# Reading a Nanobody Interface: Mutations Against a DUF6883 Domain

The surface covered here belongs to a bacterial DUF6883 domain-containing protein. It combines positively charged lysines on helix and strand with greasy and aromatic patches on strands and a loop. The binder is a nanobody, a single antibody domain that reaches its target largely through its third variable loop, CDR3.

Target sequence: MNRLPNAYLAVVDESKVNAYLLSESHPAGRAKAAFFRRHGFRVAAWEVLRDALIVHGRTADVVSTIETPFGTKYILEGTLAAPDGRSPRLRTVWFVTTGETSLRLVTAYPAVGGEK

Starting nanobody: QVQLQESGGGLVQAGGSLRLSCAASGGTFSDYDFGWFRQAPGKEREFVAASARIGGSTYYADSVRGRFTISRDNAKNTVYLEMNSLKPEDTAVYYCAADDSDNDELNDPIYYSFWGQGTQVTVSS

Predicted complex (target, then binder):
């Protein structure tokens, strides 16, 4: 198992959830919002998505690690526990700044099988 | 993965102009957001400009708005930064950055996965 280092320090900002992942008006996030809403995630209870993403960060496999001048990005893939009782596969991207230990969520998107 | 190479830096007098180029190779150019960042000695790398892949939107730091223009040439796989009315405060190493994930904050360097090695711009008074 290749797991996110220091995963207990994972943080998901409210703005990442409400202004991006669940936002129907965000140009890059609109399709993501449709996906999460279809599985029962809602702005009124945004903490449910936050908590599901943190669990994903703690349990999913690291499928890629990217070193940048500012820190390390980790791409994870695994199941997301959703309010509709389903467990779709999701990719999450986390970042740790060089010299820090806290991991911040960068983005999340569906991991669709058979697609690239 | 995309690979980025900056060029066009140099020494210029205050009030002058330069055009920086960022040649992108590997990957599909139209799939990327691009950003320009700069770093003066002893300072953190700061946002200069970005070009979003979706909608063609451009974004600028307040300190360069109206003086700098970001653009892309899809035929040449190249991103440009036109810098006019240069000031000594613009002296820095300028970096090109790219990312192909769906980021919501193009002005934050942590959202960019791929970086060039930088080109020096020196503006003399």
């Amino acid at each position: 198992m290749n797991r996110l280092p220091n995963a207990y320090l994972a943080v998901v900002d409210e703005s990442k959830v409400n202004a991006y992942l669940l936002s129907e008006s965000h140009p890059a996030g609109r399709a993501k919002a449709a996906f999460f809403r279809r599985h029962g995630f809602r702005v009124a209870a945004w903490e449910v998505l936050r908590d599901a993403l943190i669990v994903h960060g703690r349990t999913a496999d690291v499928v890629s690690t990217i070193e940048t001048p500012f820190g390390t990005k980790y791409i994870l893939e695994g199941t997301l526990a959703a309010p509709d009782g389903r467990s779709p596969r999701l990719r999450t991207v986390w970042f740790v700044t060089t010299g820090e230990t806290s991991l911040r969520l960068v983005t999340a998107y569906p991991a669709v099988g058979g697609e690239k | 993965q995309v690979q980025l190479q900056e060029s066009g830096g140099g020494l210029v007098q205050a009030g002058g102009s330069l055009r920086l180029s960022c040649a992108a190779s590997g990957g599909t150019f139209s799939d990327y957001d691009f950003g320009w960042f700069r770093q003066a000695p002893g300072k953190e790398r700061e946002f200069v400009a970005a070009s979003a892949r979706i909608g063609g939107s451009t974004y600028y730091a307040d300190s360069v708005r109206g003086r700098f223009t970001i653009s892309r040439d899809n035929a040449k796989n190249t991103v440009y930064l036109e810098m006019n009315s240069l000031k000594p405060e613009d002296t820095a190493v300028y970096y090109c950055a790219a990312d192909d994930s769906d980021n919501d904050e193009l002005n934050d360097p942590i959202y960019y996965s791929f970086w060039g090695q930088g080109t020096q711009v020196t503006v003399s008074s």

Residues are numbered straight along each chain, not by an antibody scheme. The structures and the binding outcomes below were all computed, not measured, and any of them could be mistaken.

In the starting model, CDR3 supplied most of the contacts. Binder Asp99 and Asp104 formed salt bridges with target Lys73 and Lys16, while binder Ile110 lay against target Phe95. Framework residues Arg45 and Trp115 rested on target Phe70. Each design below changed one residue of the best design so far.

## 1. Ser113Leu

Binder Ser113, near the end of CDR3, packed against target Ile66 and hydrogen-bonded to target Lys73. The mutation put a larger, purely hydrophobic side chain there.

Versus the best design so far, Ser113Leu was predicted to bind worse, so the starting design was kept. The model did not settle on a reliable placement, so the new contacts cannot be read. A likely factor is that leucine's side chain cannot hydrogen-bond to the lysine.

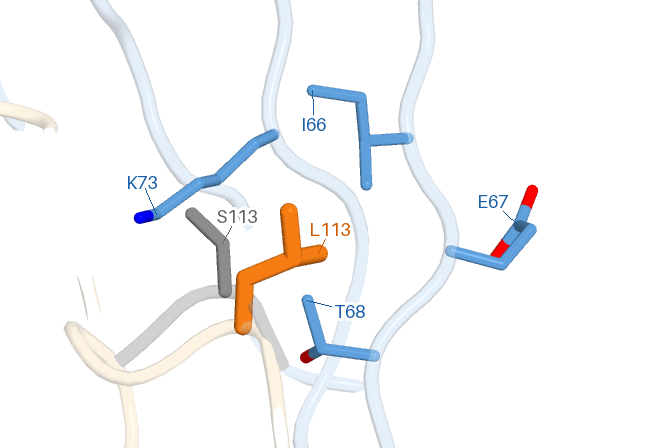
Close-up of Ser113Leu, with the old side chain gray, the new one orange and target residues Ile66, Glu67, Thr68 and Lys73 blue. Here and below, any dashes link polar atoms that lie close in one sampled model; the text goes by what most predictions agree on, which may be fewer bonds.

## 2. Asp99Thr

Binder Asp99, early in CDR3, formed a salt bridge with target Lys73. Threonine is similar in size and still polar, but carries no charge.

The predicted outcome of Asp99Thr for engagement of the target was a loss, and the mutation was dropped. Again the modelled complex was too uncertain to show what Thr99 touched. The missing negative charge opposite a lysine probably contributed.

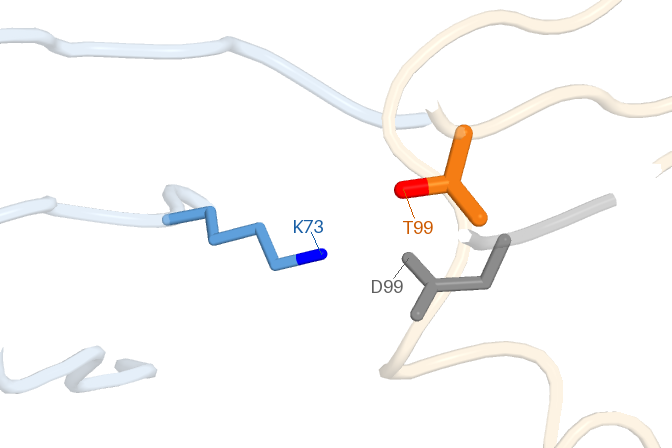
Close-up of Asp99Thr beside target Lys73.

## 3. Ile110Phe

Binder Ile110, in the later part of CDR3, packed on target Phe95. The mutation replaced a branched aliphatic side chain with a larger aromatic one.

With Ile110Phe, binding to the target was expected to stay about level with the best design so far, and the start was retained. Phe110 kept Phe95 and also reached target Arg104 and Val106. Elsewhere, binder Asp108 gained a salt bridge with target Lys16, while Tyr111 lost its hydrogen bond to that lysine and Pro109 left target Phe70. These gains and losses may have offset one another.

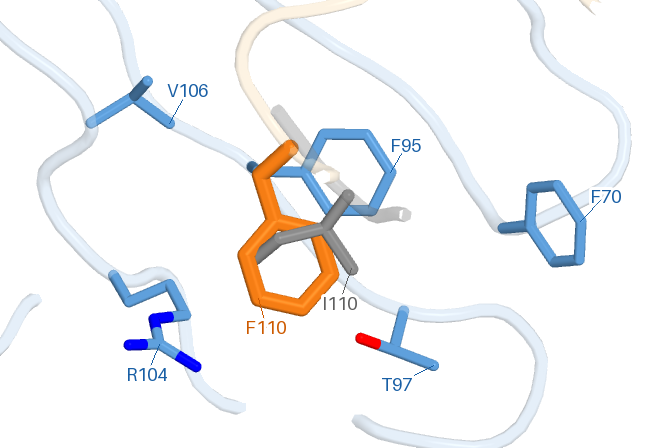
Close-up of Ile110Phe with target residues Phe70, Phe95, Thr97, Arg104 and Val106.

## 4. Ile54Arg

Binder Ile54 sits in CDR2, the second variable loop, and had no steady contact with the target. Arginine brought length and a positive charge.

In the event of Ile54Arg, predicted affinity would probably stay about where it was, so the mutation was not carried forward. Arg54 found no steady partner either, which fits the small effect.

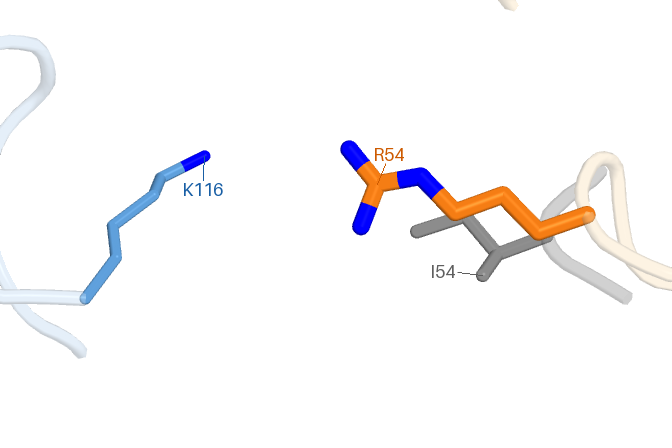
Close-up of Ile54Arg near target Lys116, with the old binder laid onto the new pose.

## 5. Ile54Val

The same CDR2 position was changed again, this time to a slightly smaller hydrophobic residue. The starting point was still Ile54, without a steady target contact.

Once Ile54Val was introduced, the modelled interaction between binder and target persisted nearly unaltered, and the start remained the best design so far. Val54 made no steady contact. In this version of the interface, the position seemed to be a bystander.

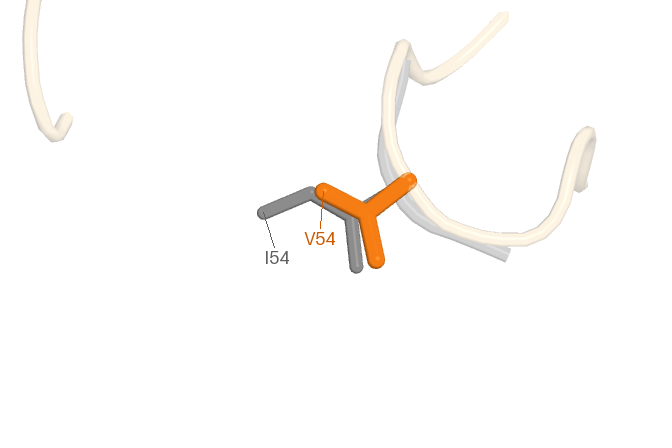
Close-up of Ile54Val, with the old binder laid onto the new pose and no target residue close enough to be drawn.

## 6. Tyr111Asp

Binder Tyr111, in CDR3, hydrogen-bonded to target Lys16, packed on target Val106, and used its backbone to hydrogen-bond with target Lys73. Aspartate is much smaller and negatively charged.

For Tyr111Asp, relative to the best design so far, predicted binding was essentially unchanged, and tyrosine stayed. Asp111 kept only the backbone hydrogen bond to Lys73. Binder Asp102 now packed on target Tyr109, and the backbone of Asp104 bonded to target Tyr20. The surviving backbone contact, which does not rely on the tyrosine ring, may help explain the tolerance.

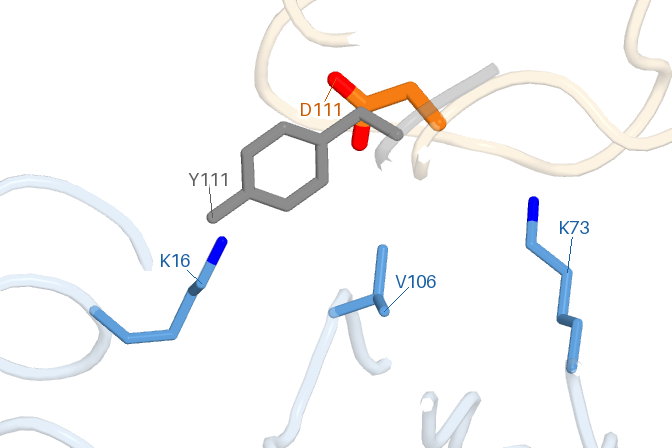
Close-up of Tyr111Asp with target residues Lys16, Lys73 and Val106.

## 7. Asp102Met

Binder Asp102, in the middle of CDR3, made backbone hydrogen bonds to target Tyr20, Lys32 and Thr107, and its side chain lay against Lys32. Methionine removed the charge and added a flexible hydrophobic chain.

Versus the best design so far, Asp102Met was predicted to bind about equally well, and it was not adopted. Met102 kept the backbone bond to Lys32 and packed on target Tyr109. Hydrophobic contact with the aromatic residue may have compensated for what was lost.

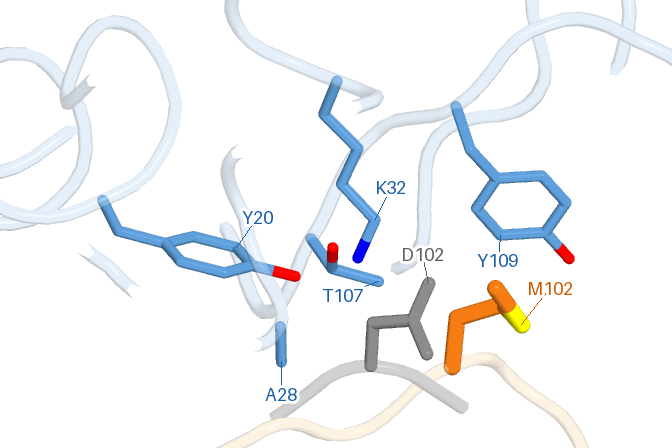
Close-up of Asp102Met with target residues Tyr20, Ala28, Lys32, Thr107 and Tyr109.

## 8. Pro109Arg

Binder Pro109, in CDR3, packed on target Phe70, the aromatic residue in the target's loop. The mutation exchanged a compact, rigid residue for a long, positively charged one.

The predicted outcome of Pro109Arg for engagement of the target was an improvement, and this became the best design so far. Arg109 still packed on Phe70, and binder Asp102 now packed on target Tyr109. Arginine's longer side chain can cover an aromatic surface, but the listed contacts changed too little to explain the gain fully.

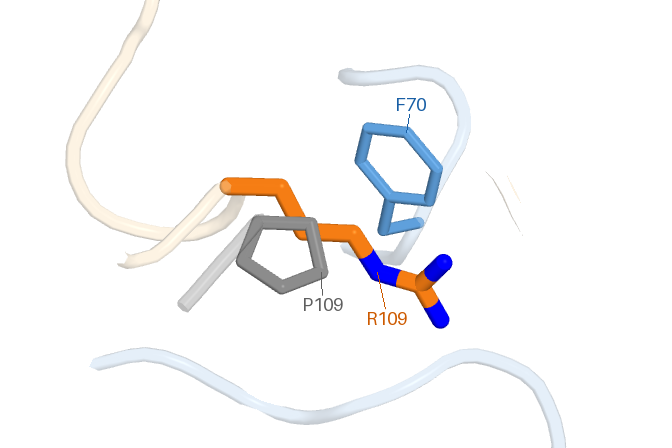
Close-up of Pro109Arg beside target Phe70.

## 9. Tyr112Trp

With Arg109 in place, the next mutation fell at binder Tyr112, also in CDR3, which only grazed target Thr68 and Lys73. Tryptophan is a larger aromatic.

With Tyr112Trp, binding to the target was expected to stay about level with the best design so far, and Tyr112 was kept. Trp112 made the same glancing contacts. Binder Asp102 gained a salt bridge with target Lys32, but no clear benefit was predicted. Extra ring area probably matters little at such a marginal contact.

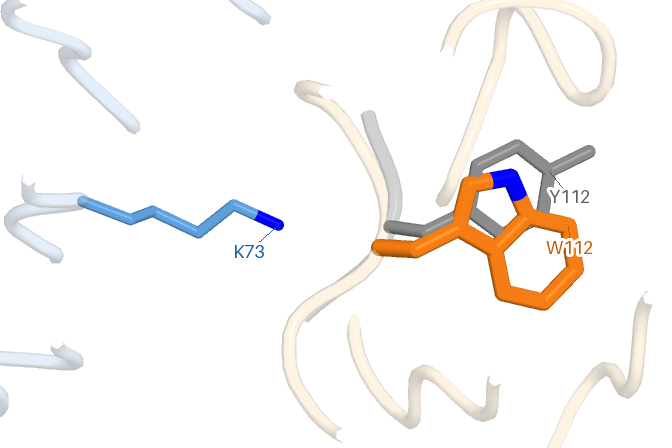
Close-up of Tyr112Trp near target Lys73.

## 10. Ile110Gly

This design returned to binder Ile110, which packed on target Phe95. Glycine removed the side chain altogether.

In the event of Ile110Gly, predicted affinity would probably decrease, so isoleucine stayed. The binder shifted in the model: Gly110 made only weak contacts, Arg109 left target Phe70, and binder Glu44 came near target Glu100, a like charge. Loss of the hydrophobic side chain opposite Phe95 is the likeliest cause.

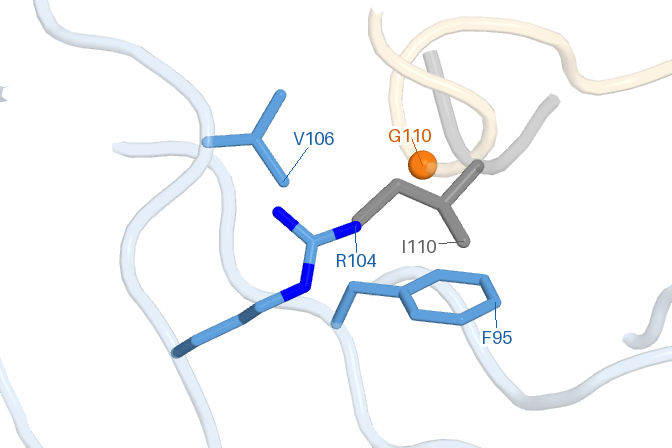
Close-up of Ile110Gly with target residues Phe95, Arg104 and Val106.

## 11. Asn103Met

Binder Asn103, in the middle of CDR3, packed on target Thr107. Methionine is longer and hydrophobic.

Once Asn103Met was introduced, the modelled interaction persisted at about the same strength, and asparagine was retained. Met103 packed on target Val106 instead. One modest contact seems to have replaced another.

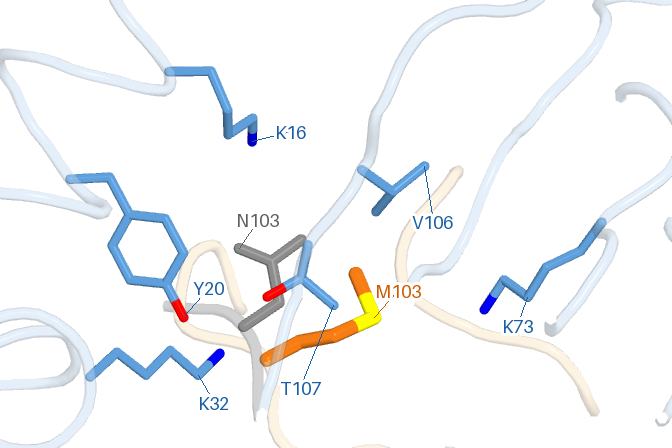
Close-up of Asn103Met with target residues Lys16, Tyr20, Lys32, Lys73, Val106 and Thr107.

## 12. Asp104Ser

In the model of the current best, binder Asp104 packed on target Ala28, without the salt bridge to Lys16 seen at the start. Serine is smaller and uncharged.

For Asp104Ser, relative to the best design so far, predicted binding was nearly unchanged, and aspartate stayed. Ser104 packed on target Tyr20 and His26, while binder Asp102 lost its packing on Tyr109. With no salt bridge modelled here beforehand, removing the charge may have cost little.

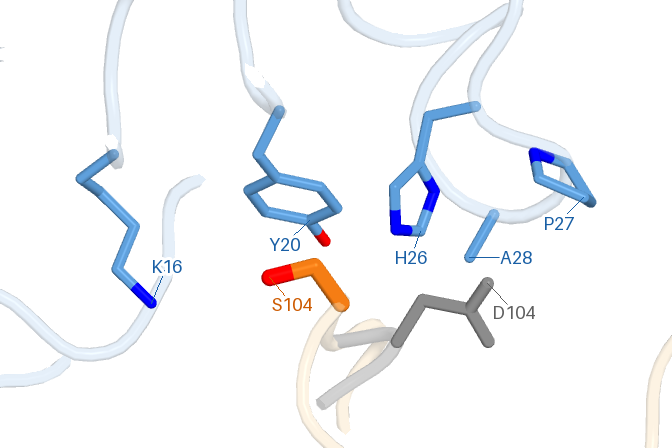
Close-up of Asp104Ser with target residues Lys16, Tyr20, His26, Pro27 and Ala28.

## 13. Asp102Glu

Binder Asp102 now made a backbone hydrogen bond to target Lys32 and packed on target Tyr109. Glutamate kept the negative charge on a longer side chain.

Versus the best design so far, Asp102Glu was predicted to bind about equally well, and it was set aside. Glu102 kept the backbone bond and packed on Lys32, but binder Glu105 lost a salt bridge with target Lys16. The retained charge and backbone bond fit the small effect.

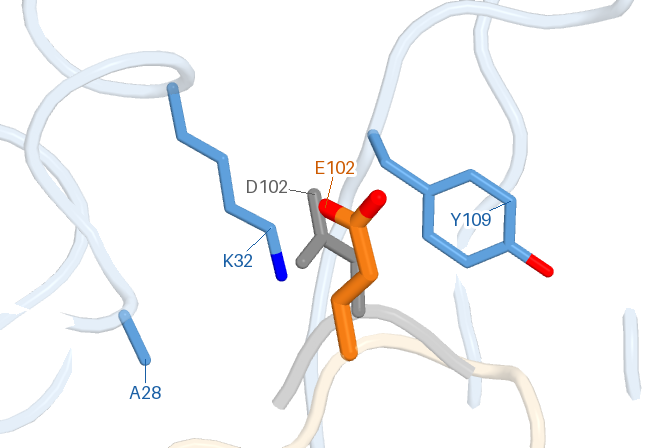
Close-up of Asp102Glu with target residues Ala28, Lys32 and Tyr109.

## 14. Asn103Gly

Binder Asn103, packed on target Thr107, was changed once more, this time to glycine, which has no side chain and allows the backbone more freedom.

The predicted outcome of Asn103Gly for engagement of the target was a large improvement, and it became the best design so far. Gly103 itself made only slight contact with target Tyr20, His26 and Ala28. Elsewhere, binder Ile54 now packed on target Pro27 and Ala28, and the backbone of Ser101 bonded to target Lys32. Contacts from Asp102 to Tyr109 and Glu105 to Lys16 disappeared. A more flexible loop may have let its neighbours settle differently.

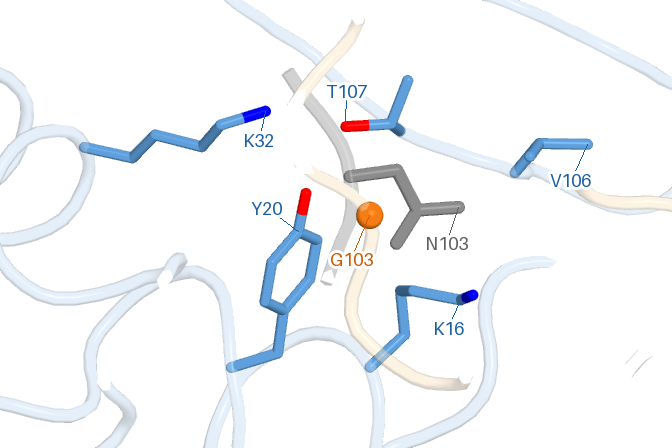
Close-up of Asn103Gly with target residues Lys16, Tyr20, Lys32, Val106 and Thr107.

## 15. Asp104Thr

With Gly103 present, binder Asp104 was modelled with a salt bridge to target Lys16, a backbone hydrogen bond to target His26, and packing on Lys16, Tyr20 and His26. Threonine removed the charge.

With Asp104Thr, binding to the target was expected to decrease greatly relative to the best design so far, and aspartate was kept. Thr104 retained only its packing on Tyr20. Binder Ile54 lost Pro27 and Ala28, and Ser101 lost its bond to Lys32, although Asp102 gained contacts with that lysine. The lost salt bridge is a plausible contributor.

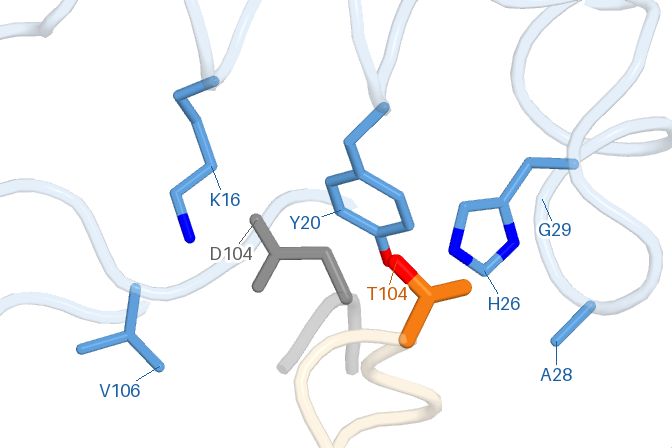
Close-up of Asp104Thr with target residues Lys16, Tyr20, His26, Ala28, Gly29 and Val106.

## The best design overall

The best design overall carried Pro109Arg + Asn103Gly, and was predicted to bind far better than the start.

Final sequence: QVQLQESGGGLVQAGGSLRLSCAASGGTFSDYDFGWFRQAPGKEREFVAASARIGGSTYYADSVRGRFTISRDNAKNTVYLEMNSLKPEDTAVYYCAADDSDGDELNDRIYYSFWGQGTQVTVSS

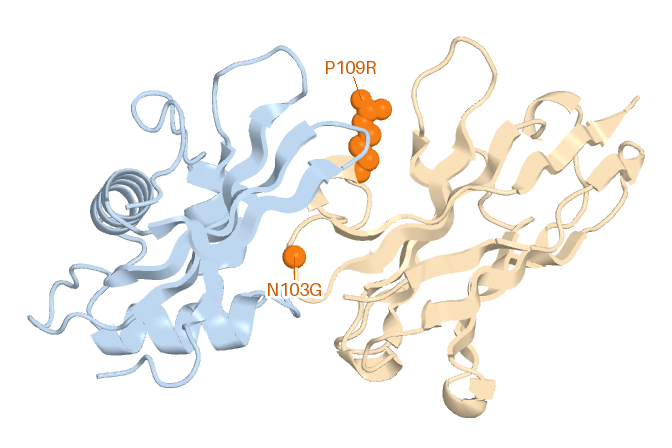
The whole final complex, with the target pale blue, the binder pale orange and the side chains that differ from the start shown as orange spheres.

## What this target wants from a binder

The predictions favored negative charge opposite the target's lysines, but only where it was engaged. Asp99 faced Lys73, and its change to threonine was unfavorable. Asp104 mattered greatly once Gly103 was present and a salt bridge to Lys16 was modelled; before that, serine was tolerated.

The aromatic patches called for side chains that could cover them. Position 110 needed hydrophobic bulk against Phe95: isoleucine and phenylalanine were comparable, and glycine was worse. At position 109, arginine was favored over proline beside Phe70. Framework residues Arg45 and Trp115 also touched Phe70, but were never varied.

Position 113 favored small, polar serine near Ile66 and Lys73 over bulky leucine. Position 103 favored glycine, with its benefit apparently arising through neighbouring residues, since methionine there changed little.

Positions 102, 111 and 112 tolerated the mutations tried. Position 54 did too, but only before Ile54 gained its contacts with Pro27 and Ala28, so its tolerance in the final design is unknown. The predictions advise against losing the charge at 99, losing it at 104 beside Gly103, emptying position 110, or placing leucine at 113.